Let's begin with an 88-residue helical minibinder, whose first two helices rest against a mostly loop-built surface of its target, a peptidase inhibitor family I36 protein from Streptosporangiales.

Here is the target: MNGIVRRVSLTVAGAAVAAGVTVPVSAAHADEPLPCPRIFGVLCVFTGPNGHGELRLFRHEEQFLAPPVRSAQNQSPLPWCLYRDPGFNGEHREIDRGQTIGDLGFHAHSARPGNCPA

And here is the starting design: DLKEKIKILRFALKQLEKGIFTFNTGINILRYLLANAPEEMKDEIRELMKEAEEKGVFSAKVIQRVIEIIREFLRIVKKELKEKEEKQ

In silico complex, binder last:
Amino acid sequence: MNGIVRRVSLTVAGAAVAAGVTVPVSAAHADEPLPCPRIFGVLCVFTGPNGHGELRLFRHEEQFLAPPVRSAQNQSPLPWCLYRDPGFNGEHREIDRGQTIGDLGFHAHSARPGNCPA
Amino acid sequence: DLKEKIKILRFALKQLEKGIFTFNTGINILRYLLANAPEEMKDEIRELMKEAEEKGVFSAKVIQRVIEIIREFLRIVKKELKEKEEKQ
Repeated sequence: MNGIVRRVSLTVAGAAVAAGVTVPVSAAHADEPLPCPRIFGVLCVFTGPNGHGELRLFRHEEQFLAPPVRSAQNQSPLPWCLYRDPGFNGEHREIDRGQTIGDLGFHAHSARPGNCPA
Repeated sequence: DLKEKIKILRFALKQLEKGIFTFNTGINILRYLLANAPEEMKDEIRELMKEAEEKGVFSAKVIQRVIEIIREFLRIVKKELKEKEEKQ
């Protein structure tokens, strides 16, 4: 079943890589998973948007992320809060249980489990 | 961004001066310095990182040297920021 995109591009074999002819799925954009290992109880993060760059996995708070992260997938049973500055400061974005965020809108330098402050 | 560097360096100084930080936080401070500090500082940063990794801890000697490196780097970044603001 995997590789359907490669086979579906039979109509335009040479342009399969640019297969913008695939069915657009708006819901898939909202739920599109990142290339994370299937490990429960972790926050899966990447230094680039949309799962690009370096992969890191966290179970516990991280006061300082270097390099910073730009995308995340929450595979834990808790919400997580990602912060622009180290030490849980600055602009923040909450990631609910099971949520994927393809682009935080900032580079996060710290993260911890729990809701973001109000 | 020079203002971002200042924020990060101040955070790092605070953690090191208090002596309350995890090993991973200490290594990430050194990784940040290795990526961002002037080239002439990087050889010593590499040696300090190697020592911390081999020992599995940050000794008082290593912590003090990292503090001194960060203070010097912070002076450089603050000077650069001041110069850019004077050109605007």

Every structure and every verdict on binding that follows is predicted, and none is measured.

On the binder's helix 1, K7 forms a salt bridge with target D85, close to the like charge of target R84. Binder I8 lies against the target's F64, P86 and H109, and binder F11 against its Q63, F64, P86 and G87. From helix 2, N28, I29 and Y32 gather around target F64, with N28 also hydrogen-bonding to its backbone. Binder R31 pairs with target E54, near the positive target R56.

Each round mutates the best binder so far, which we'll call the parent.

## Round 1

We put I8->T, T25->M and I76->V in the binder, and the prediction is a poorer binder than the parent. In the parent, I8 touches target F64, P86 and H109, T25 grazes target Q63, and I76, on helix 4, has no lasting contact. The variant cannot be placed reliably on the target. A smaller, more polar residue at position 8 may cost hydrophobic packing, though this round cannot separate the three mutations. We keep the parent.

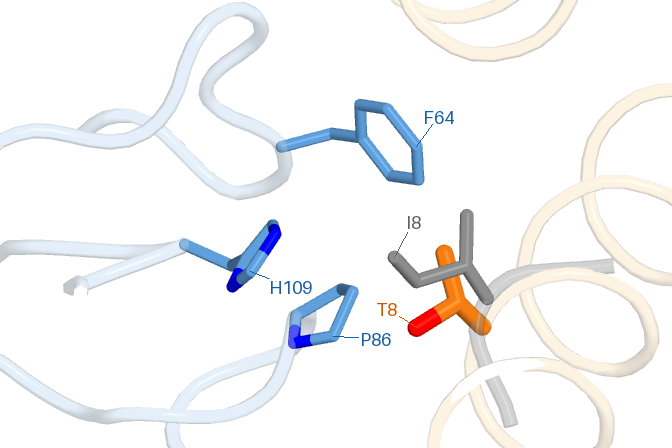
I8->T beside target F64, P86 and H109, with the old side chain in gray, the new one in orange and the target's residues in blue. Each close-up shows one of several predicted models, with close polar atoms joined by dashes; the discussion ignores those that don't recur across predictions.

## Round 2

The binder bearing F11->N, R31->I and Y32->V is predicted to stick to the target worse than the parent. It gives up the aromatic rings that lay against target F64, along with the arginine that paired with target E54. No trustworthy pose emerges, so lost packing and lost charge pairing are both just plausible causes. The parent stays.

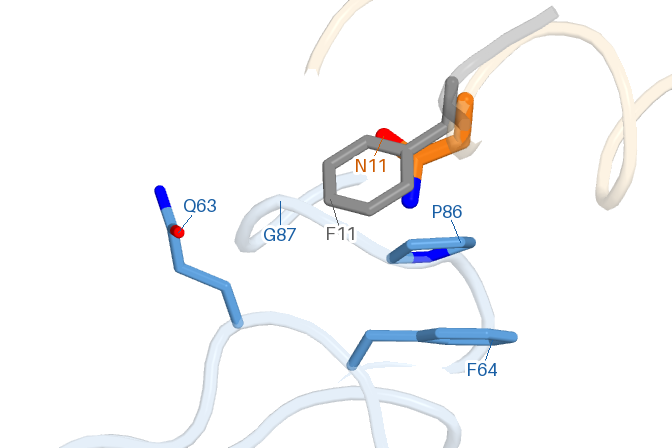
F11->N near target Q63, F64, P86 and G87, with the variant laid onto the parent's pose.

## Round 3

For F11->Y, I63->V and K87->A, predicted affinity is essentially unaltered. Tyrosine keeps the ring against target Q63, F64, P86 and G87 and adds a hydrogen bond to Q63, while binder R31 gains one to the backbone of target A66. Positions 63 and 87 of the binder stay out of contact. Notice that extra hydrogen bonds need not pay, perhaps because their partners must first give up water. We carry none of this forward.

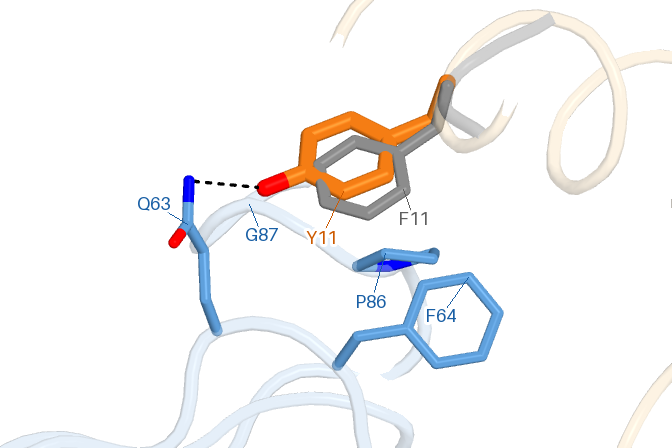
F11->Y among target Q63, F64, P86 and G87, with the parent laid onto the new pose.

## Round 4

With I8->T alone, the modelled grip on the target loosens. Isoleucine filled the space beside target F64, P86 and H109, and with threonine there is no dependable pose. So in this parent, this one mutation from round 1 is enough to do harm, probably by offering those rings less nonpolar surface. We stay with the starting design.

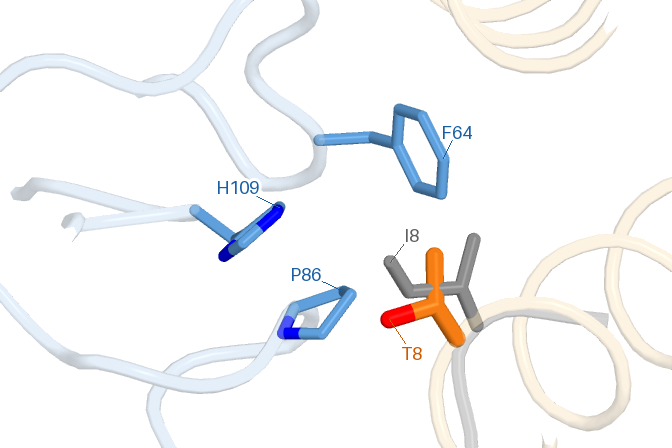
I8->T, shown with target F64, P86 and H109.

## Round 5

F11->L in the binder likely makes it a poorer binder than the parent, by prediction. Leucine is still hydrophobic, but it lacks the broad, flat face that phenylalanine lays across target Q63, F64, P86 and G87, and the variant finds no clear placement. I infer that size and shape matter here as well as greasiness. F11 stays.

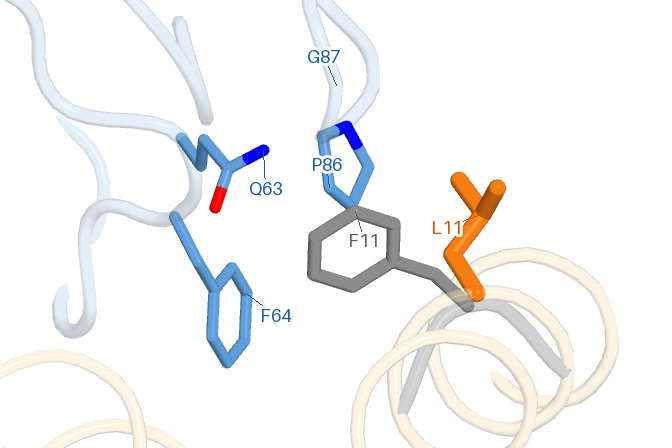
F11->L against target Q63, F64, P86 and G87, with the variant placed on the parent's pose.

## Round 6

A binder with Q15->P, R31->P and Y32->K is expected to hold the target less well than the parent. Q15 only brushed target Q63, but R31 paired with target E54 and Y32 leaned on target F64. The variant has no reliable pose to inspect. Proline lacks the backbone NH that a helix uses for hydrogen bonding, so both contact helices may be disturbed as well. We discard it.

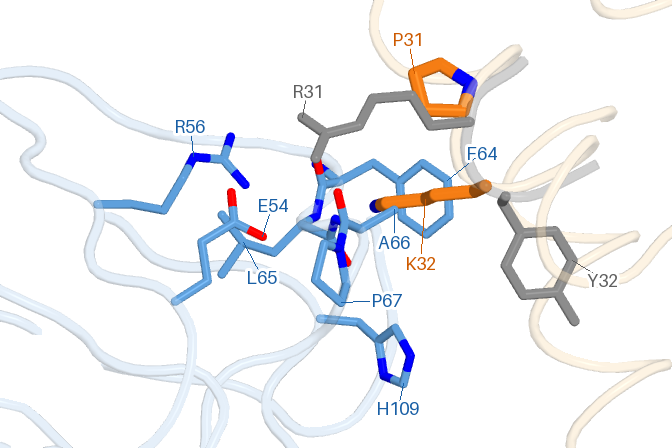
R31->P and Y32->K laid onto the parent's pose, near target residues including E54, R56, F64 and A66.

## Round 7

With K7->R, I8->T and N24->H, predicted affinity improves. R7 keeps the salt bridge to target D85 and now also rests against target R84 and D85. H24 hydrogen-bonds to target E62, where asparagine had no steady partner, and binder E4 settles against target H109. T8 touches target F64 but lacks isoleucine's contacts with P86 and H109.

Remember that I8->T hurt on its own. One or both of its companions apparently compensate, though we cannot say which. All three mutations enter the new parent.

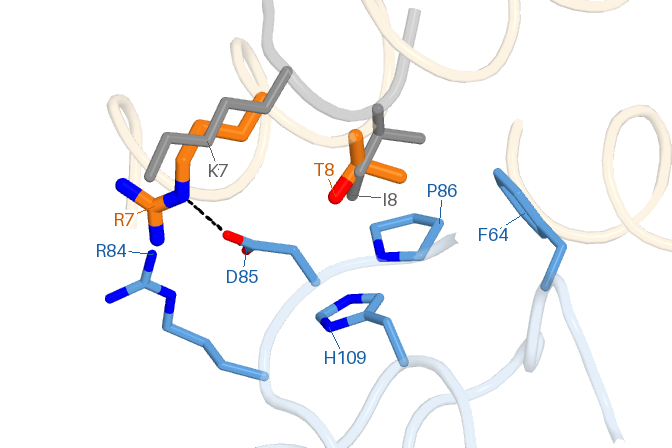
I8->T and K7->R with target F64, R84, D85, P86 and H109.

## Round 8

The computed grip of the variant with Q15->K, T25->M and R31->I tightens. Methionine lies against target Q63, which threonine only skimmed, while position 15 remains a glancing contact. I31 still touches target A66, giving up arginine's hydrogen bond to that backbone but also removing a positive charge near target R56. The pose shifts, with binder T8 reaching target P86 and binder F11 leaving target Q63.

Better packing and less repulsion could both contribute. T25->M and R31->I each appeared in a losing combination earlier, so a set's outcome doesn't settle the worth of its members. This variant becomes the parent.

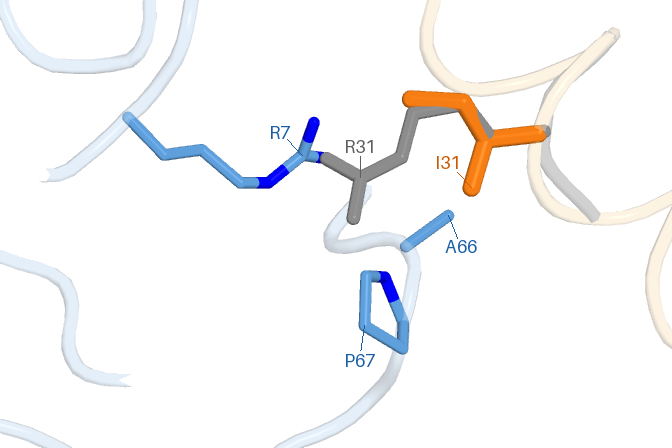
R31->I near target A66 and P67, with the previous binder laid onto the new pose.

## Round 9

Put R7->S in the binder, and it is predicted to bind more poorly than the parent. Serine scarcely reaches target D85, so the salt bridge and packing there disappear. The pose moves, and binder E4 no longer rests on target H109. Pairing with D85 seems to be worth more than any repulsion from neighbouring target R84 costs. We keep R7.

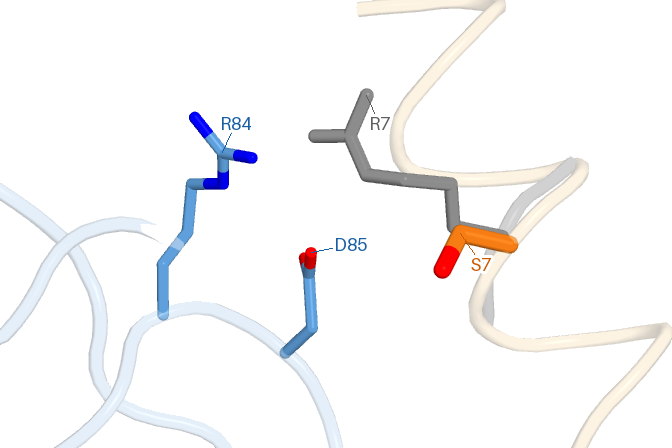
R7->S beside target R84 and D85.

## Round 10

The binder bearing Q64->K is modelled as sticking better than the parent. This is the binder's own position 64, on helix 4, and neither glutamine nor lysine makes a lasting contact with the target. The pose shifts, but the contacts don't explain the gain. K64 goes into the parent.

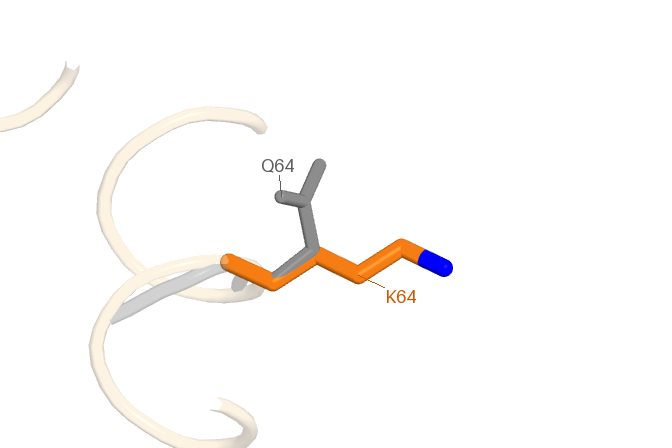
Binder Q64->K, with no target residue near enough to draw.

## Round 11

For E4->D, N28->P and I29->V, predicted affinity is severely compromised. E4 touched target H109 and hydrogen-bonded to it, whereas the shorter D4 sits near the like charge of target D85. P28 and V29 both touch target F64, but the hydrogen bond from N28 to its backbone is gone. Lost polar contacts, repulsion and a proline in helix 2 may all play a part. The parent stands.

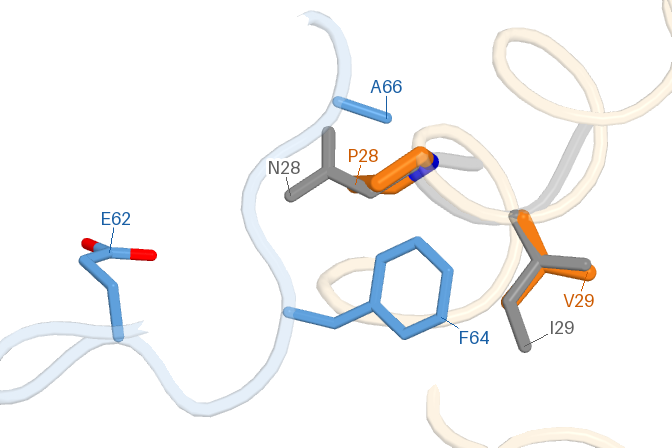
N28->P and I29->V with target E62, F64 and A66.

## Round 12

With E47->R, E86->A and K87->A, the predicted grip neither tightens nor loosens. These binder positions, on helices 3 and 4, have no steady contact before or after. Changing charge away from the interface appears to matter little in this case, and we leave the parent as it is.

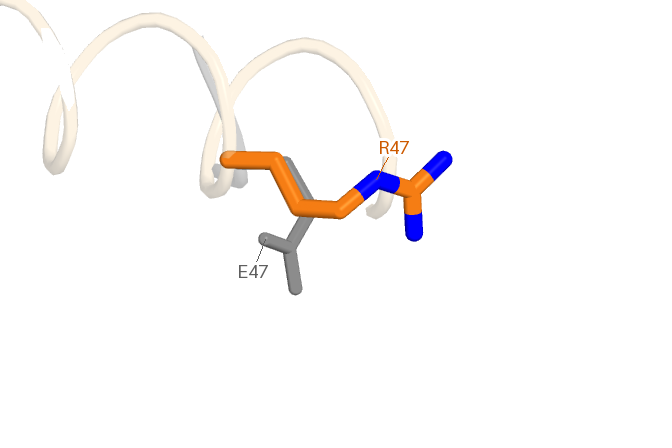
Binder E47->R, with no target residue within drawing range.

## Round 13

F58->L in the binder is predicted to leave it on par with the parent. The same substitution hurt at position 11, but position 58 lies in a binder loop where neither side chain engages the target, which probably accounts for the difference. We don't adopt it.

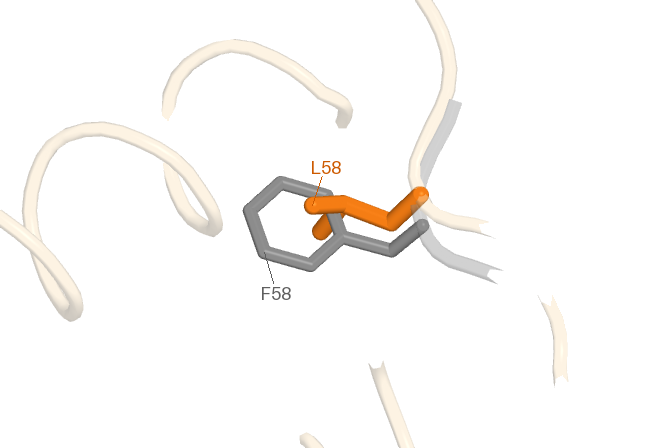
Binder F58->L, with no target residue close enough to show.

## Round 14

The binder carrying R7->Y, A12->V and N28->V is computed to stick far worse than the parent. Tyrosine cannot replace arginine's salt bridge to target D85, and valine's side chain cannot replace asparagine's hydrogen bond to the backbone of target F64. Binder A12 already touches F64, so a larger residue might crowd it. With no credible pose for the variant, these remain inferences. The parent is unchanged.

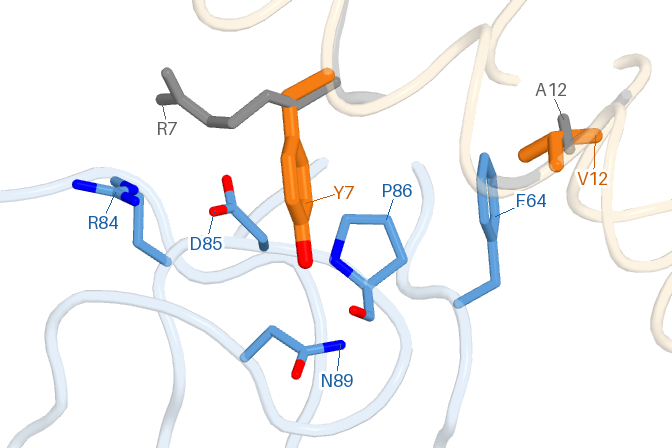
R7->Y and A12->V laid onto the parent's pose, near target residues including F64, R84, D85 and P86.

## Round 15

Expected affinity for F11->V, N28->Y and I31->D falls sharply. In a shifted pose, V11 touches target Q63, F64 and P86 but misses G87. Y28 trades the backbone hydrogen bond to target F64 for one to D85, and lies against F64, P86 and H109. D31 loses target A66, and binder E4 loses target H109.

Other contacts do appear: binder R7 and T8 hydrogen-bond to target N89, and binder H24 meets target A66. They apparently fail to make up for the original fit, and we keep the parent.

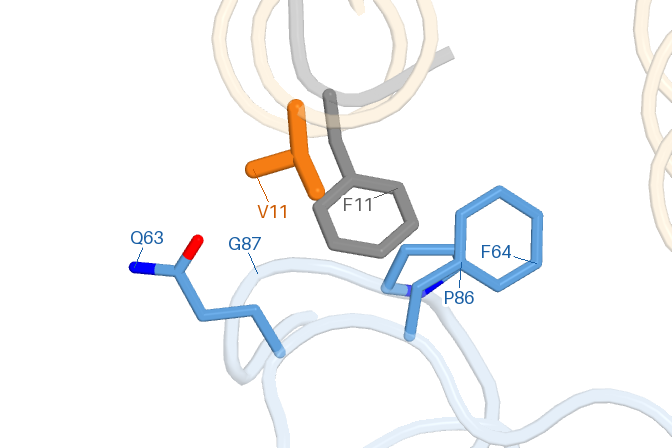
F11->V with target Q63, F64, P86 and G87, the parent overlaid on the new pose.

## Round 16

With H24->Q, I31->R and M49->K, the modelled grip slackens. Q24 loses the hydrogen bond to target E62. R31 still touches target A66, bonds to its backbone and pairs with target E54, but brings positive charge back near target R56. Binder position 49, on helix 3, has no steady contact either way, though lysine might affect the fold. A new salt bridge is not enough to carry this combination, and the parent stays.

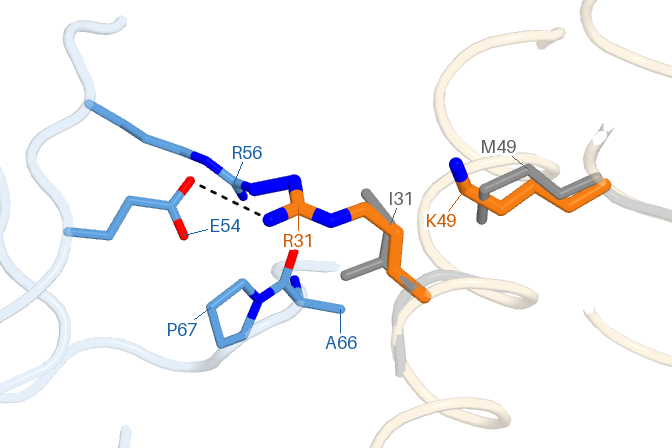
I31->R and M49->K, with target E54, R56, A66 and P67.

## Round 17

F11->Y, A12->I and M25->G together give what is predicted to be a far poorer binder than the parent. The pose is a different one. Y11 leaves target F64, P86 and G87 for R56 and A66, I12 loses target F64, and G25 gives up target Q63 and merely grazes E62.

Tyrosine at position 11 was tolerated in round 3, albeit in an earlier parent. I therefore suspect the added bulk at position 12, or the glycine, which removes a side chain and tends to weaken helices. We retain none of them.

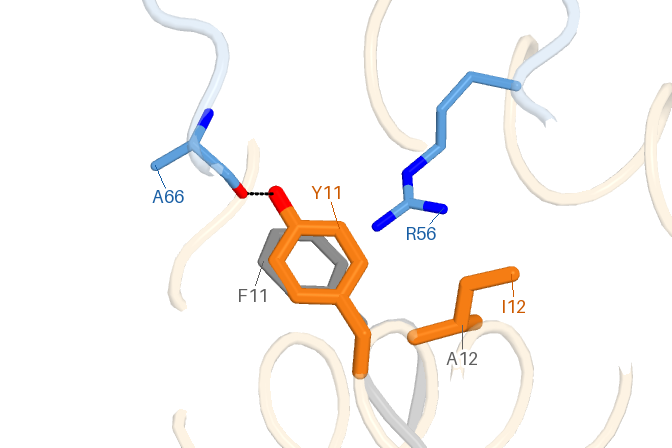
F11->Y and A12->I with target R56 and A66, the parent laid onto the new pose.

## Round 18

The binder with V66->T is expected to stick about as well as the parent. Threonine is close to valine in shape, and this helix 4 position holds no steady target contact with either, which fits the lack of change. The parent carries on.

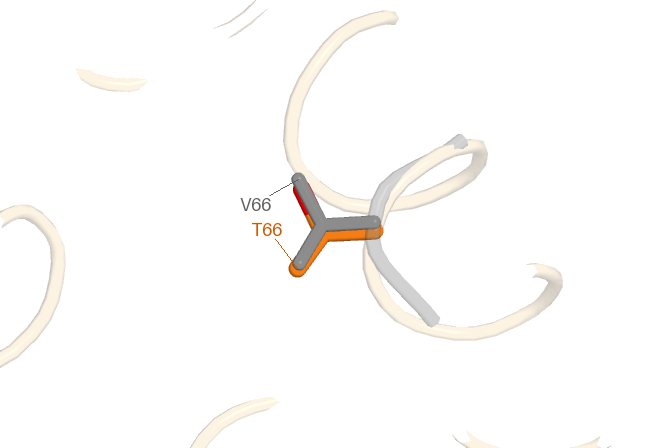
Binder V66->T, with no target residue near enough to appear.

## Round 19

For R7->K, F11->E and N28->H, computed affinity is badly compromised. No convincing pose is found. Lysine could still pair with target D85, as it did at the start. Glutamate, however, puts a charge where a ring covered target F64, P86 and G87, and histidine may not reproduce asparagine's bond to the F64 backbone. Those two seem the likelier causes, and we drop all three.

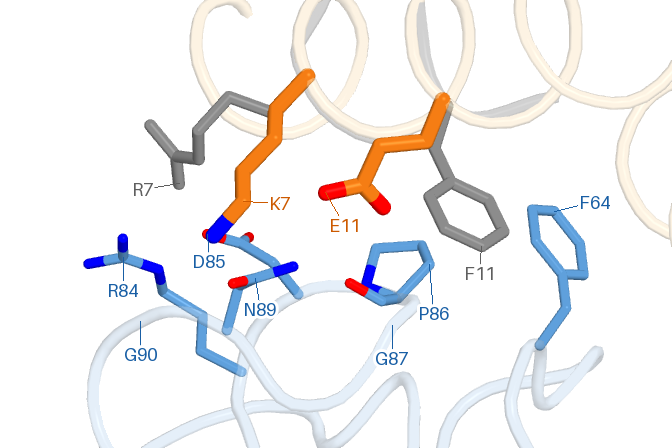
F11->E and R7->K laid onto the parent's pose, near target residues including F64, D85, P86 and G87.

## What this target wants

Our best design is the parent from round 10: DLKEKIRTLRFALKKLEKGIFTFHMGINILIYLLANAPEEMKDEIRELMKEAEEKGVFSAKVIKRVIEIIREFLRIVKKELKEKEEKQ

It carries K7->R, I8->T, Q15->K, N24->H, T25->M, R31->I and Q64->K. It is predicted to bind far better than the start, and its interface is modelled with confidence.

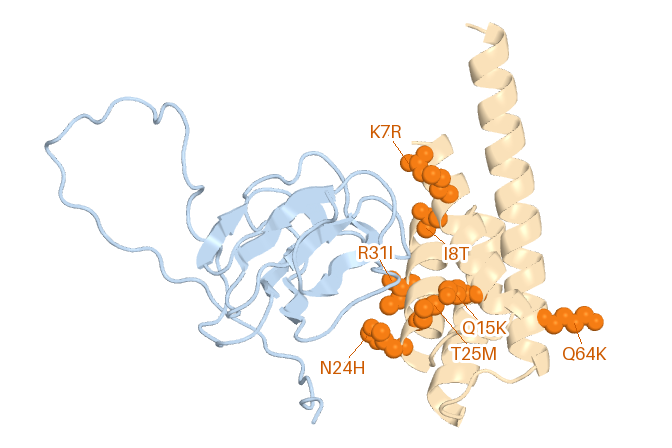
The whole final complex, with the target in pale blue, the binder in pale orange and the side chains that differ from the start as orange spheres.

The predictions favor a snug, largely nonpolar cradle for target F64, formed by binder T8, F11, A12, I29 and Y32. Position 11 does best with an aromatic ring that also covers target P86 and G87. Position 12 seems to prefer a small residue, and position 28 an asparagine that bonds to the F64 backbone, though both were changed only in combinations. Threonine at position 8 is tolerated in company, but on its own it does worse than isoleucine.

Around that centre, they favor a long, positive side chain at binder position 7 to pair with target D85. The best design also sets E4 against target H109, H24 against target E62, M25 against target Q63 and I31 against target A66, although none of these was tested alone. Binder K64 helps for reasons the contacts don't reveal.

Finally, the predictions advise against shrinking position 7 to serine or taking the ring from position 11. They also disfavor combinations that enlarge position 12, replace N28, or put proline or glycine into the two helices that face the target.